The target is KEOPS complex subunit Pcc1.

Target sequence: MDQSAREVLLYGDDRMAVTSTNDSAATTTAVVTIRIPCGADGDLVTDAEERLSRVKDVNSVTIDKLHSIDPNLSATVITIEITLHWTATMTDEEISDRLAEVSGLESVQWAE

Starting antibody Fv, numbered sequentially along its heavy (H:) and light (L:) chains: VH: EVQLVESGGGLVKPGGSLRLSCAASGFTFSNHWMHWVRQTPEKRLEWVATINPDGSKTYFPDSVKGRFTISRDNAKNSLYLQMNSLRAEDTAVYYCARDLGEGEGSYFIAMDVWGQGTTVTVSS VL: DIVMTQTPLSLSVTPGQPASISCKSSQRVTYSNGITIVNWYLQKPGQSPQLLIYYVYFRDSGVPDRFSGSGSGTDFTLKISRVEAEDVGVYYCMQILQGLATFGGGTKVEIK

Modelled complex:
């Protein structure tokens, strides 16, 4: 998955912008386990990225590493290391509440 | 520093047996799938065996199935390959390799750490 | 038996120029859930193989960003955007499907 280059390409209102792009947003690095049902077309890791990208207040998601793949009959559980770039500074409670709404998310382990 | 060190290679006659060992250090050995991979004199790489973290599942290609056994001792951070009924085509450098994937529910993914190899020669 | 065919067998590159190595499988190497495990290894002269790319497109830790992987179905590619002297060696692709792994025959890369 692409990283910083994609973040820099966010259009931001960066004509002469006072703040260079979205550098004021907080980031969260975590290892997450997410369950993806069988039958999805396309790449499994891309599906996980899309689910995480739909979280409220997430500006962008980077999937940094793939730690495990556990396929079974009805779904595949993957463990990935991610970086979430929030649209605003978040408290730990807010981050937990947002992540609790991710479809298929089974666990979160903070990297810090 | 993550390290894998193979030992036990040598010269053996066809039909003979040999046991390879691999000592692991610098990481939590019991969390990782482990592999044996060999490199023939023609420089072809061939996967030989895989074992999951607790040792309950093993995988082999048809070329060695029934002749080779993979095992591990997590208390000693050691991986083993027992090779029986050896043939000339088993001549190779044998590498121990760690899988990138962690945990018992993981599927093995990629060999991210390799040892330096131990040479097995099967010749009359 | 899945056969991984690499082309070219050897490649002589002027430093600073790009290089591209192809790996083609004899059948699709995709799990039913869209999981495609194709990896790339480099064996430098006198050394053990080292992982470069896993799961088609993830770079292993410490691998320079001039290396990239792509592909789907049966066709997979490793690209080096600017070849350097330390990139000399033999490149191998590898696939994993249903617990069975096979390597390609290798591509030797030299500096001319």
């Amino acid at each position: 998955m692409d990283q910083s280059a994609r973040e820099v390409l966010l259009y931001g209102d960066d004509r002469m912008a006072v703040t260079s792009t979205n550098d004021s947003a907080a980031t969260t690095t975590a290892v997450v386990t997410i369950r993806i049902p069988c039958g999805a077309d396309g790449d499994l890791v891309t599906d996980a990225e899309e689910r995480l990208s739909r979280v409220k207040d997430v500006n962008s998601v980077t999937i940094d590493k793939l730690h495990s793949i556990d396929p079974n009959l009805s779904a595949t559980v993957i463990t990935i290391e991610i970086t979430l770039h929030w649209t605003a500074t978040m408290t730990d409670e807010e981050i937990s509440d947002r992540l609790a709404e991710v479809s298929g998310l089974e666990s979160v382990q903070w990297a810090e | 520093e993550v390290q894998l060190v193979e030992s036990g290679g040598g010269l053996v006659k066809p039909g003979g047996s040999l046991r390879l060992s691999c000592a692991a250090s610098g990481f939590t050995f019991s969390n990782h799938w482990m592999h044996w991979v060999r490199q023939t004199p023609e420089k072809r790489l061939e996967w030989v065996a895989t074992i999951n973290p607790d040792g309950s599942k093993t995988y082999f290609p048809d070329s060695v199935k029934g002749r080779f056994t993979i095992s591990r001792d997590n208390a000693k951070n050691s991986l083993y390959l027992q090779m029986n009924s050896l043939r000339a085509e088993d001549t190779a450098v044998y590498y121990c390799a760690r899988d990138l994937g962690e945990g018992e529910g993981s599927y093995f993914i990629a060999m991210d750490v390799w040892g330096q190899g131990t040479t097995v020669t099967v010749s009359s | 038996d899945i056969v991984m065919t690499q082309t070219p067998l050897s490649l002589s590159v002027t430093p600073g120029q790009p290089a591209s190595i192809s790996c083609k499988s004899s059948q699709r190497v995709t799990y039913s859930n869209g999981i495609t495990i194709v990896n790339w290894y480099l064996q430098k002269p006198g050394q053990s193989p080292q992982l470069l790319i896993y799961y088609v497109y993830f770079r292993d830790s410490g691998v320079p960003d001039r290396f990239s992987g792509s592909g789907s179905g049966t066709d997979f590619t490793l690209k080096i955007s600017r070849v350097e002297a330390e990139d000399v060696g033999v490149y191998y692709c590898m696939q994993i499907l249903q617990g069975l792994a096979t390597f390609g025959g290798g591509t030797k890369v030299e500096i001319k």

The structures and binding changes are all computational predictions, unconfirmed by measurement.

## Design 1: L:Ile35

Bearing the mutation L:isoleucine 35 to methionine, the binder is predicted to bind about as strongly as the starting template. In CDR-L1, the isoleucine rests against Leu44 and Ile69 (residues without a prefix are the target's). Methionine keeps only Ile69, while H:Tyr107 loses its packing with Ile69 and H:Ile109 with Leu66. These losses do not explain the even result. The template, meaning the best design so far, stays unchanged.

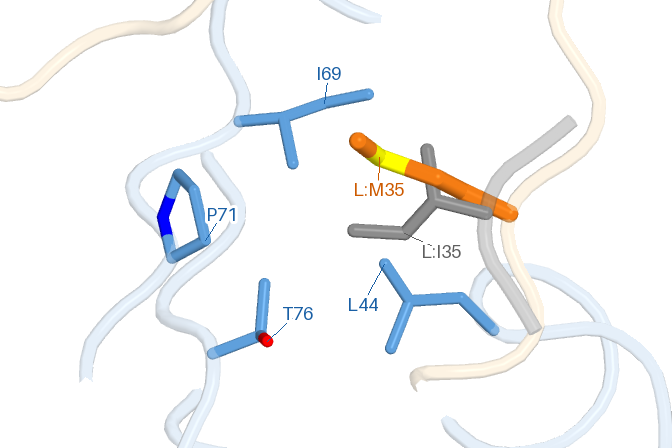
L:isoleucine 35 (gray) to methionine (orange), with target residues Leu44, Ile69, Pro71 and Thr76 in blue. Each close-up shows one of several predicted models, with close polar atoms joined by dashes; the description keeps to bonds found in a majority of the models.

## Design 2: H:Tyr107

With H:tyrosine 107 changed to isoleucine, predicted binding is improved. Either residue at this CDR-H3 position forms a backbone-to-backbone hydrogen bond with Ile69 and lies against Ile69 and Pro71. The contacts alone cannot account for the gain, though a compact aliphatic side chain may fit this nonpolar patch better. This design becomes the template.

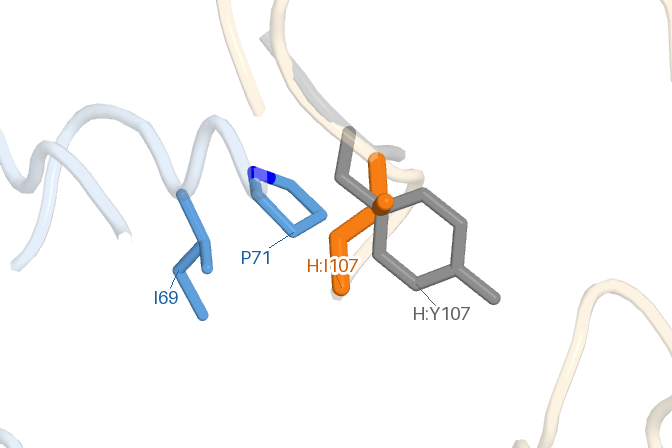
H:tyrosine 107 to isoleucine, beside Ile69 and Pro71.

## Design 3: L:Tyr55

For L:tyrosine 55 to serine, the predicted direction of binding is sharply downward. The CDR-L2 tyrosine hydrogen-bonds to Asp43 and packs against Asp43, Val45, Leu66 and Ile69. The serine variant cannot be placed reliably on the target, plausibly because so short a side chain cannot span this surface. Tyrosine stays.

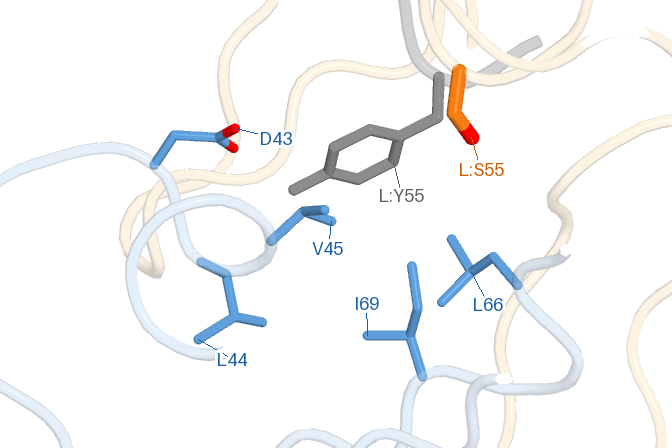
L:tyrosine 55 to serine, with Asp43, Val45, Leu66 and Ile69.

## Design 4: H:Gly105

The H:glycine 105 to leucine variant and the template are expected to bind about equally. Glycine only grazes Ile69, Asp70 and Pro71, whereas leucine leans on Asp70. A hydrocarbon probably gains little against a charged residue, and the mutation is dropped.

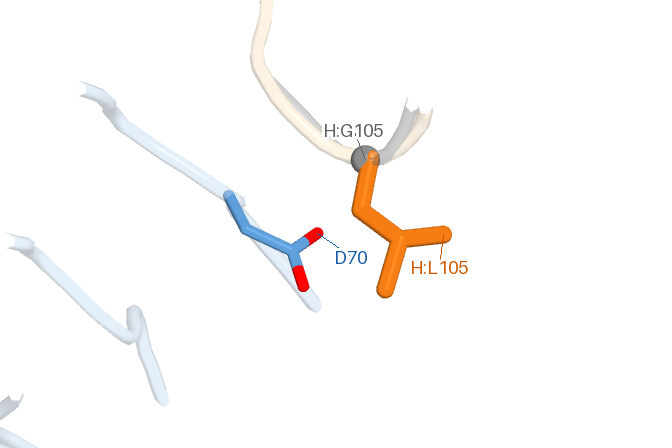
H:glycine 105 to leucine, beside Asp70.

## Design 5: L:Asn33

The computed result for L:asparagine 33 to glycine is tighter binding. Asparagine hydrogen-bonds to Thr76; glycine gives up that bond and merely brushes Leu44. The contacts do not explain the improvement, but it suggests that this hydrogen bond is dispensable. Glycine joins the template.

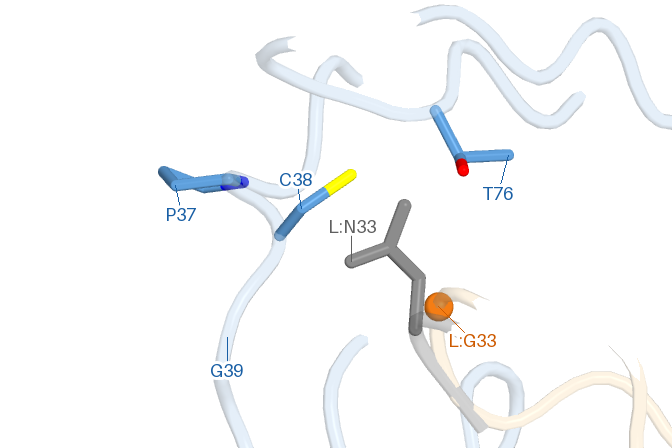
L:asparagine 33 to glycine, near Pro37, Cys38, Gly39 and Thr76.

## Design 6: L:Phe58

Carrying L:phenylalanine 58 to leucine, the binder is predicted to hold the target more strongly. Leucine retains the ring's contacts with Ile63 and Leu66 but releases Val45, and neighboring L:Tyr57 now packs against Asp43. A smaller hydrophobic side chain may let CDR-L2 settle more closely. The mutation is carried forward.

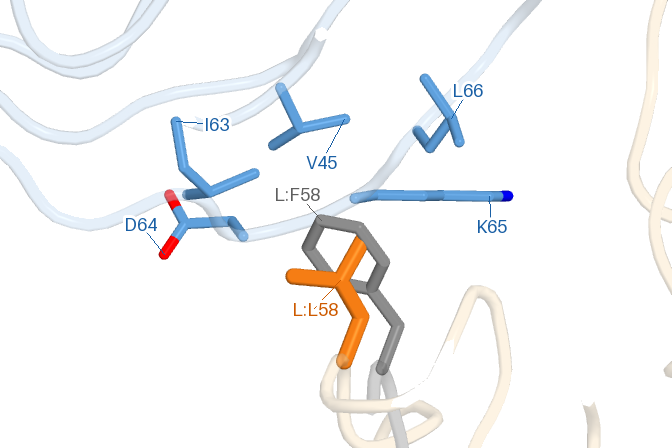
L:phenylalanine 58 to leucine, with Val45, Ile63 and Leu66.

## Design 7: H:Ser106

Under the mutation H:serine 106 to threonine, modelled binding is essentially preserved. Both residues sit against Ser68 and hydrogen-bond to the Ile69 backbone. Threonine's extra methyl group finds no new partner, and the template keeps serine.

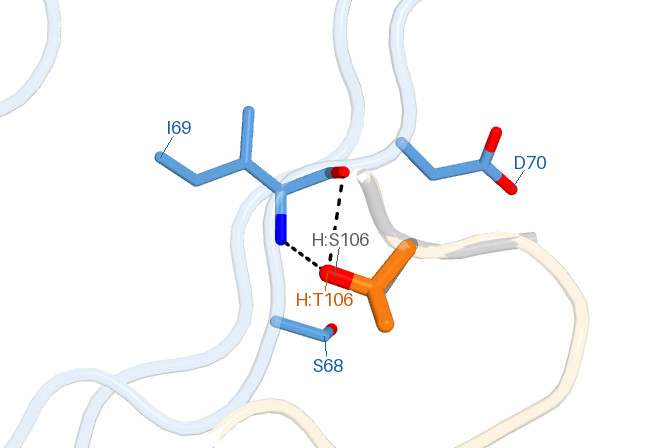
H:serine 106 to threonine, alongside Ser68, Ile69 and Asp70.

## Design 8: L:Tyr54

For L:tyrosine 54 to arginine, predicted binding moves steeply downward. Although a framework residue, this tyrosine both packs against Leu66 and hydrogen-bonds to its backbone. The arginine variant yields no trustworthy bound arrangement, so its contacts are unknown. A flexible, charged side chain presumably suits this nonpolar neighbor poorly. The mutation is discarded.

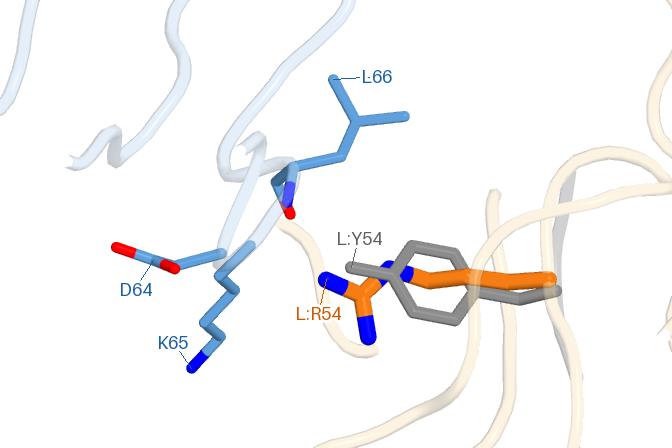
L:tyrosine 54 to arginine, superimposed on the template's pose beside Asp64, Lys65 and Leu66.

## Design 9: L:Leu100

Set against the template, the L:leucine 100 to arginine variant is predicted to bind much the same. Neither residue at this CDR-L3 position makes lasting contact with the target, which probably explains why the added charge is tolerated. Leucine remains.

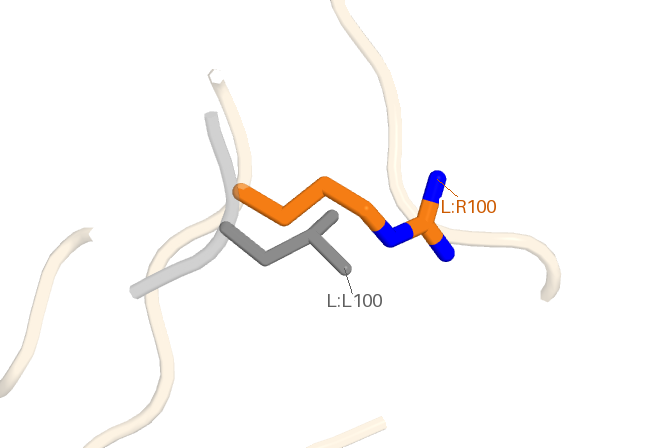
L:leucine 100 to arginine, with no target residue near enough to show.

## Design 10: L:Gly33

Computation gives essentially unaltered binding for L:glycine 33 to histidine. Glycine skims Gly42 and Leu44, while histidine packs against Cys38 and Pro71 and restores a hydrogen bond to Thr76. Since a large residue matches glycine, small size alone is unlikely to explain the earlier gain over asparagine. The template keeps glycine.

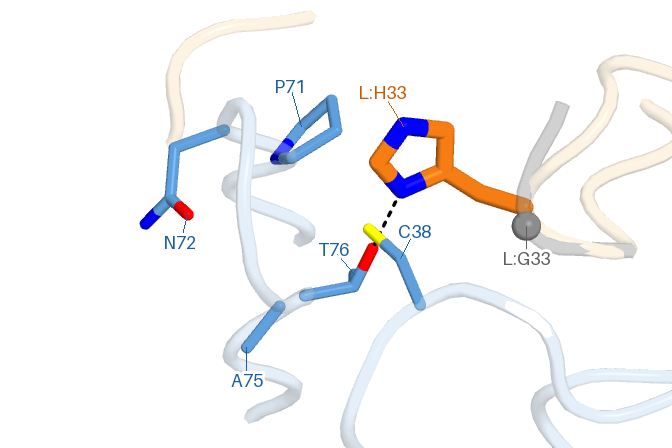
L:glycine 33 to histidine, with Cys38, Pro71 and Thr76.

## Design 11: H:Gly105

Bearing H:glycine 105 to asparagine, the binder has about the same predicted affinity. Asparagine replaces glycine's glancing contacts with packing against Asp70, as leucine does. Its amide could donate a hydrogen bond, but none appears, and the mutation is not kept.

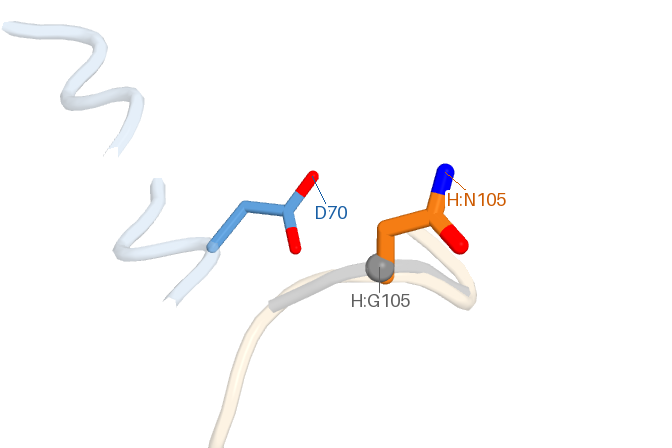
H:glycine 105 to asparagine, next to Asp70.

## Design 12: L:Tyr54

With L:tyrosine 54 changed to alanine, predicted binding is impaired. Alanine makes no stable contact with the target, so both the packing and the hydrogen bond at Leu66 disappear. Either loss could be responsible. The template is unchanged.

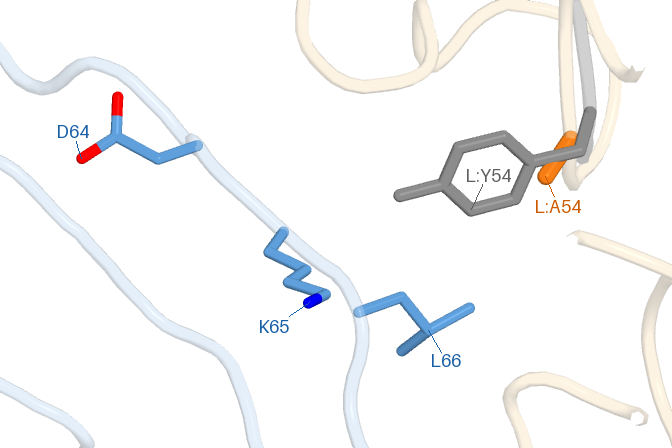
L:tyrosine 54 to alanine, near Asp64, Lys65 and Leu66.

## Design 13: L:Tyr55

For L:tyrosine 55 to phenylalanine, the computed direction of binding is downward. The ring still meets Val45, Leu66 and Ile69, but without the hydroxyl it neither bonds to nor packs against Asp43. The penalty is milder than with serine, suggesting that ring and hydroxyl both contribute. Tyrosine is retained.

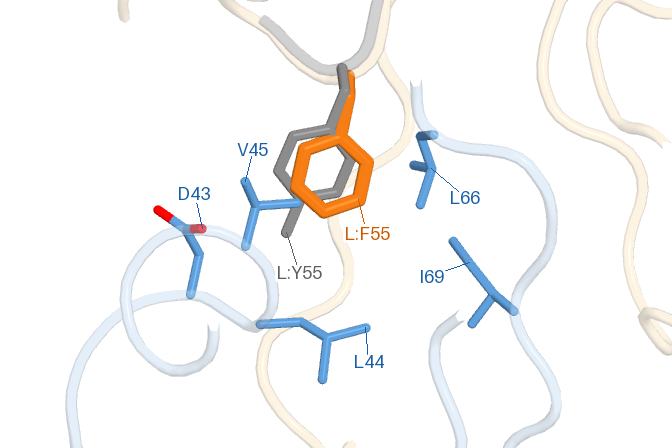
L:tyrosine 55 to phenylalanine, with Asp43, Val45, Leu66 and Ile69.

## Design 14: L:Tyr54

Compared with the template, the L:tyrosine 54 to leucine variant is expected to bind more weakly. Leucine preserves contact with Leu66 but its side chain cannot hydrogen-bond to the backbone. Taken with alanine and arginine, this suggests that the site prefers a ring presenting a hydroxyl. Tyrosine again stays.

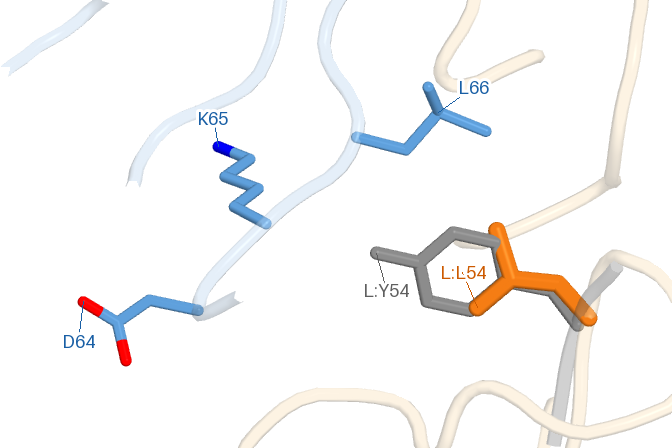
L:tyrosine 54 to leucine, beside Asp64, Lys65 and Leu66.

## Design 15: H:Gly105

The computed result for H:glycine 105 to tyrosine is little change in binding. Where glycine hardly meets the target, tyrosine lies against Asp70. Aliphatic, polar and aromatic side chains all make this contact without apparent benefit, and glycine remains.

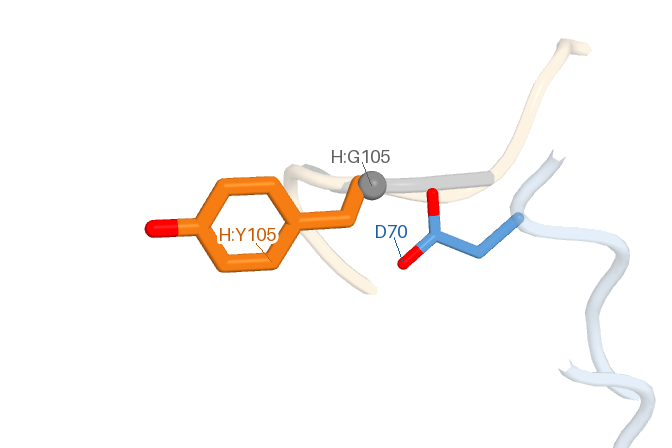
H:glycine 105 to tyrosine, with Asp70.

## What the target favors

The best design is Design 6, which combines H:tyrosine 107 to isoleucine, L:asparagine 33 to glycine and L:phenylalanine 58 to leucine. It is predicted to bind far better than the starting antibody, and its interface is modelled with confidence.

Final sequence: VH: EVQLVESGGGLVKPGGSLRLSCAASGFTFSNHWMHWVRQTPEKRLEWVATINPDGSKTYFPDSVKGRFTISRDNAKNSLYLQMNSLRAEDTAVYYCARDLGEGEGSIFIAMDVWGQGTTVTVSS VL: DIVMTQTPLSLSVTPGQPASISCKSSQRVTYSGGITIVNWYLQKPGQSPQLLIYYVYLRDSGVPDRFSGSGSGTDFTLKISRVEAEDVGVYYCMQILQGLATFGGGTKVEIK

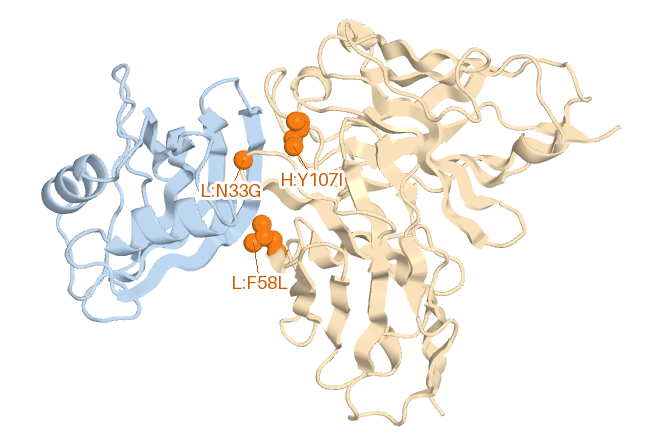
The final complex, with the target pale blue, the binder pale orange and the side chains that differ from the start as orange spheres.

The predictions favor a binder that covers the nonpolar surface around Val45, Leu66 and Ile69 while hydrogen-bonding to the nearby backbone and Asp43. The most demanding positions tested are L:Tyr54 and L:Tyr55, where tyrosine supplies packing and a hydrogen bond together. At H:107 and L:58, isoleucine and leucine respectively are preferred to the original aromatic residues.

Around this core, H:106 accepts serine or threonine for bonding to the Ile69 backbone, L:35 accepts isoleucine or methionine, and L:33 does about equally well with glycine or histidine. H:Ile109 adds nonpolar packing, while H:Glu102 hydrogen-bonds to His67, L:Gly34 to Leu44, and L:Tyr57 to Asp43 and Thr46, although no alternatives are tested at these positions.

The predictions argue against replacing either key tyrosine, above all with arginine at L:54 or serine at L:55. They offer no reward for added bulk at H:105 or for arginine at L:100.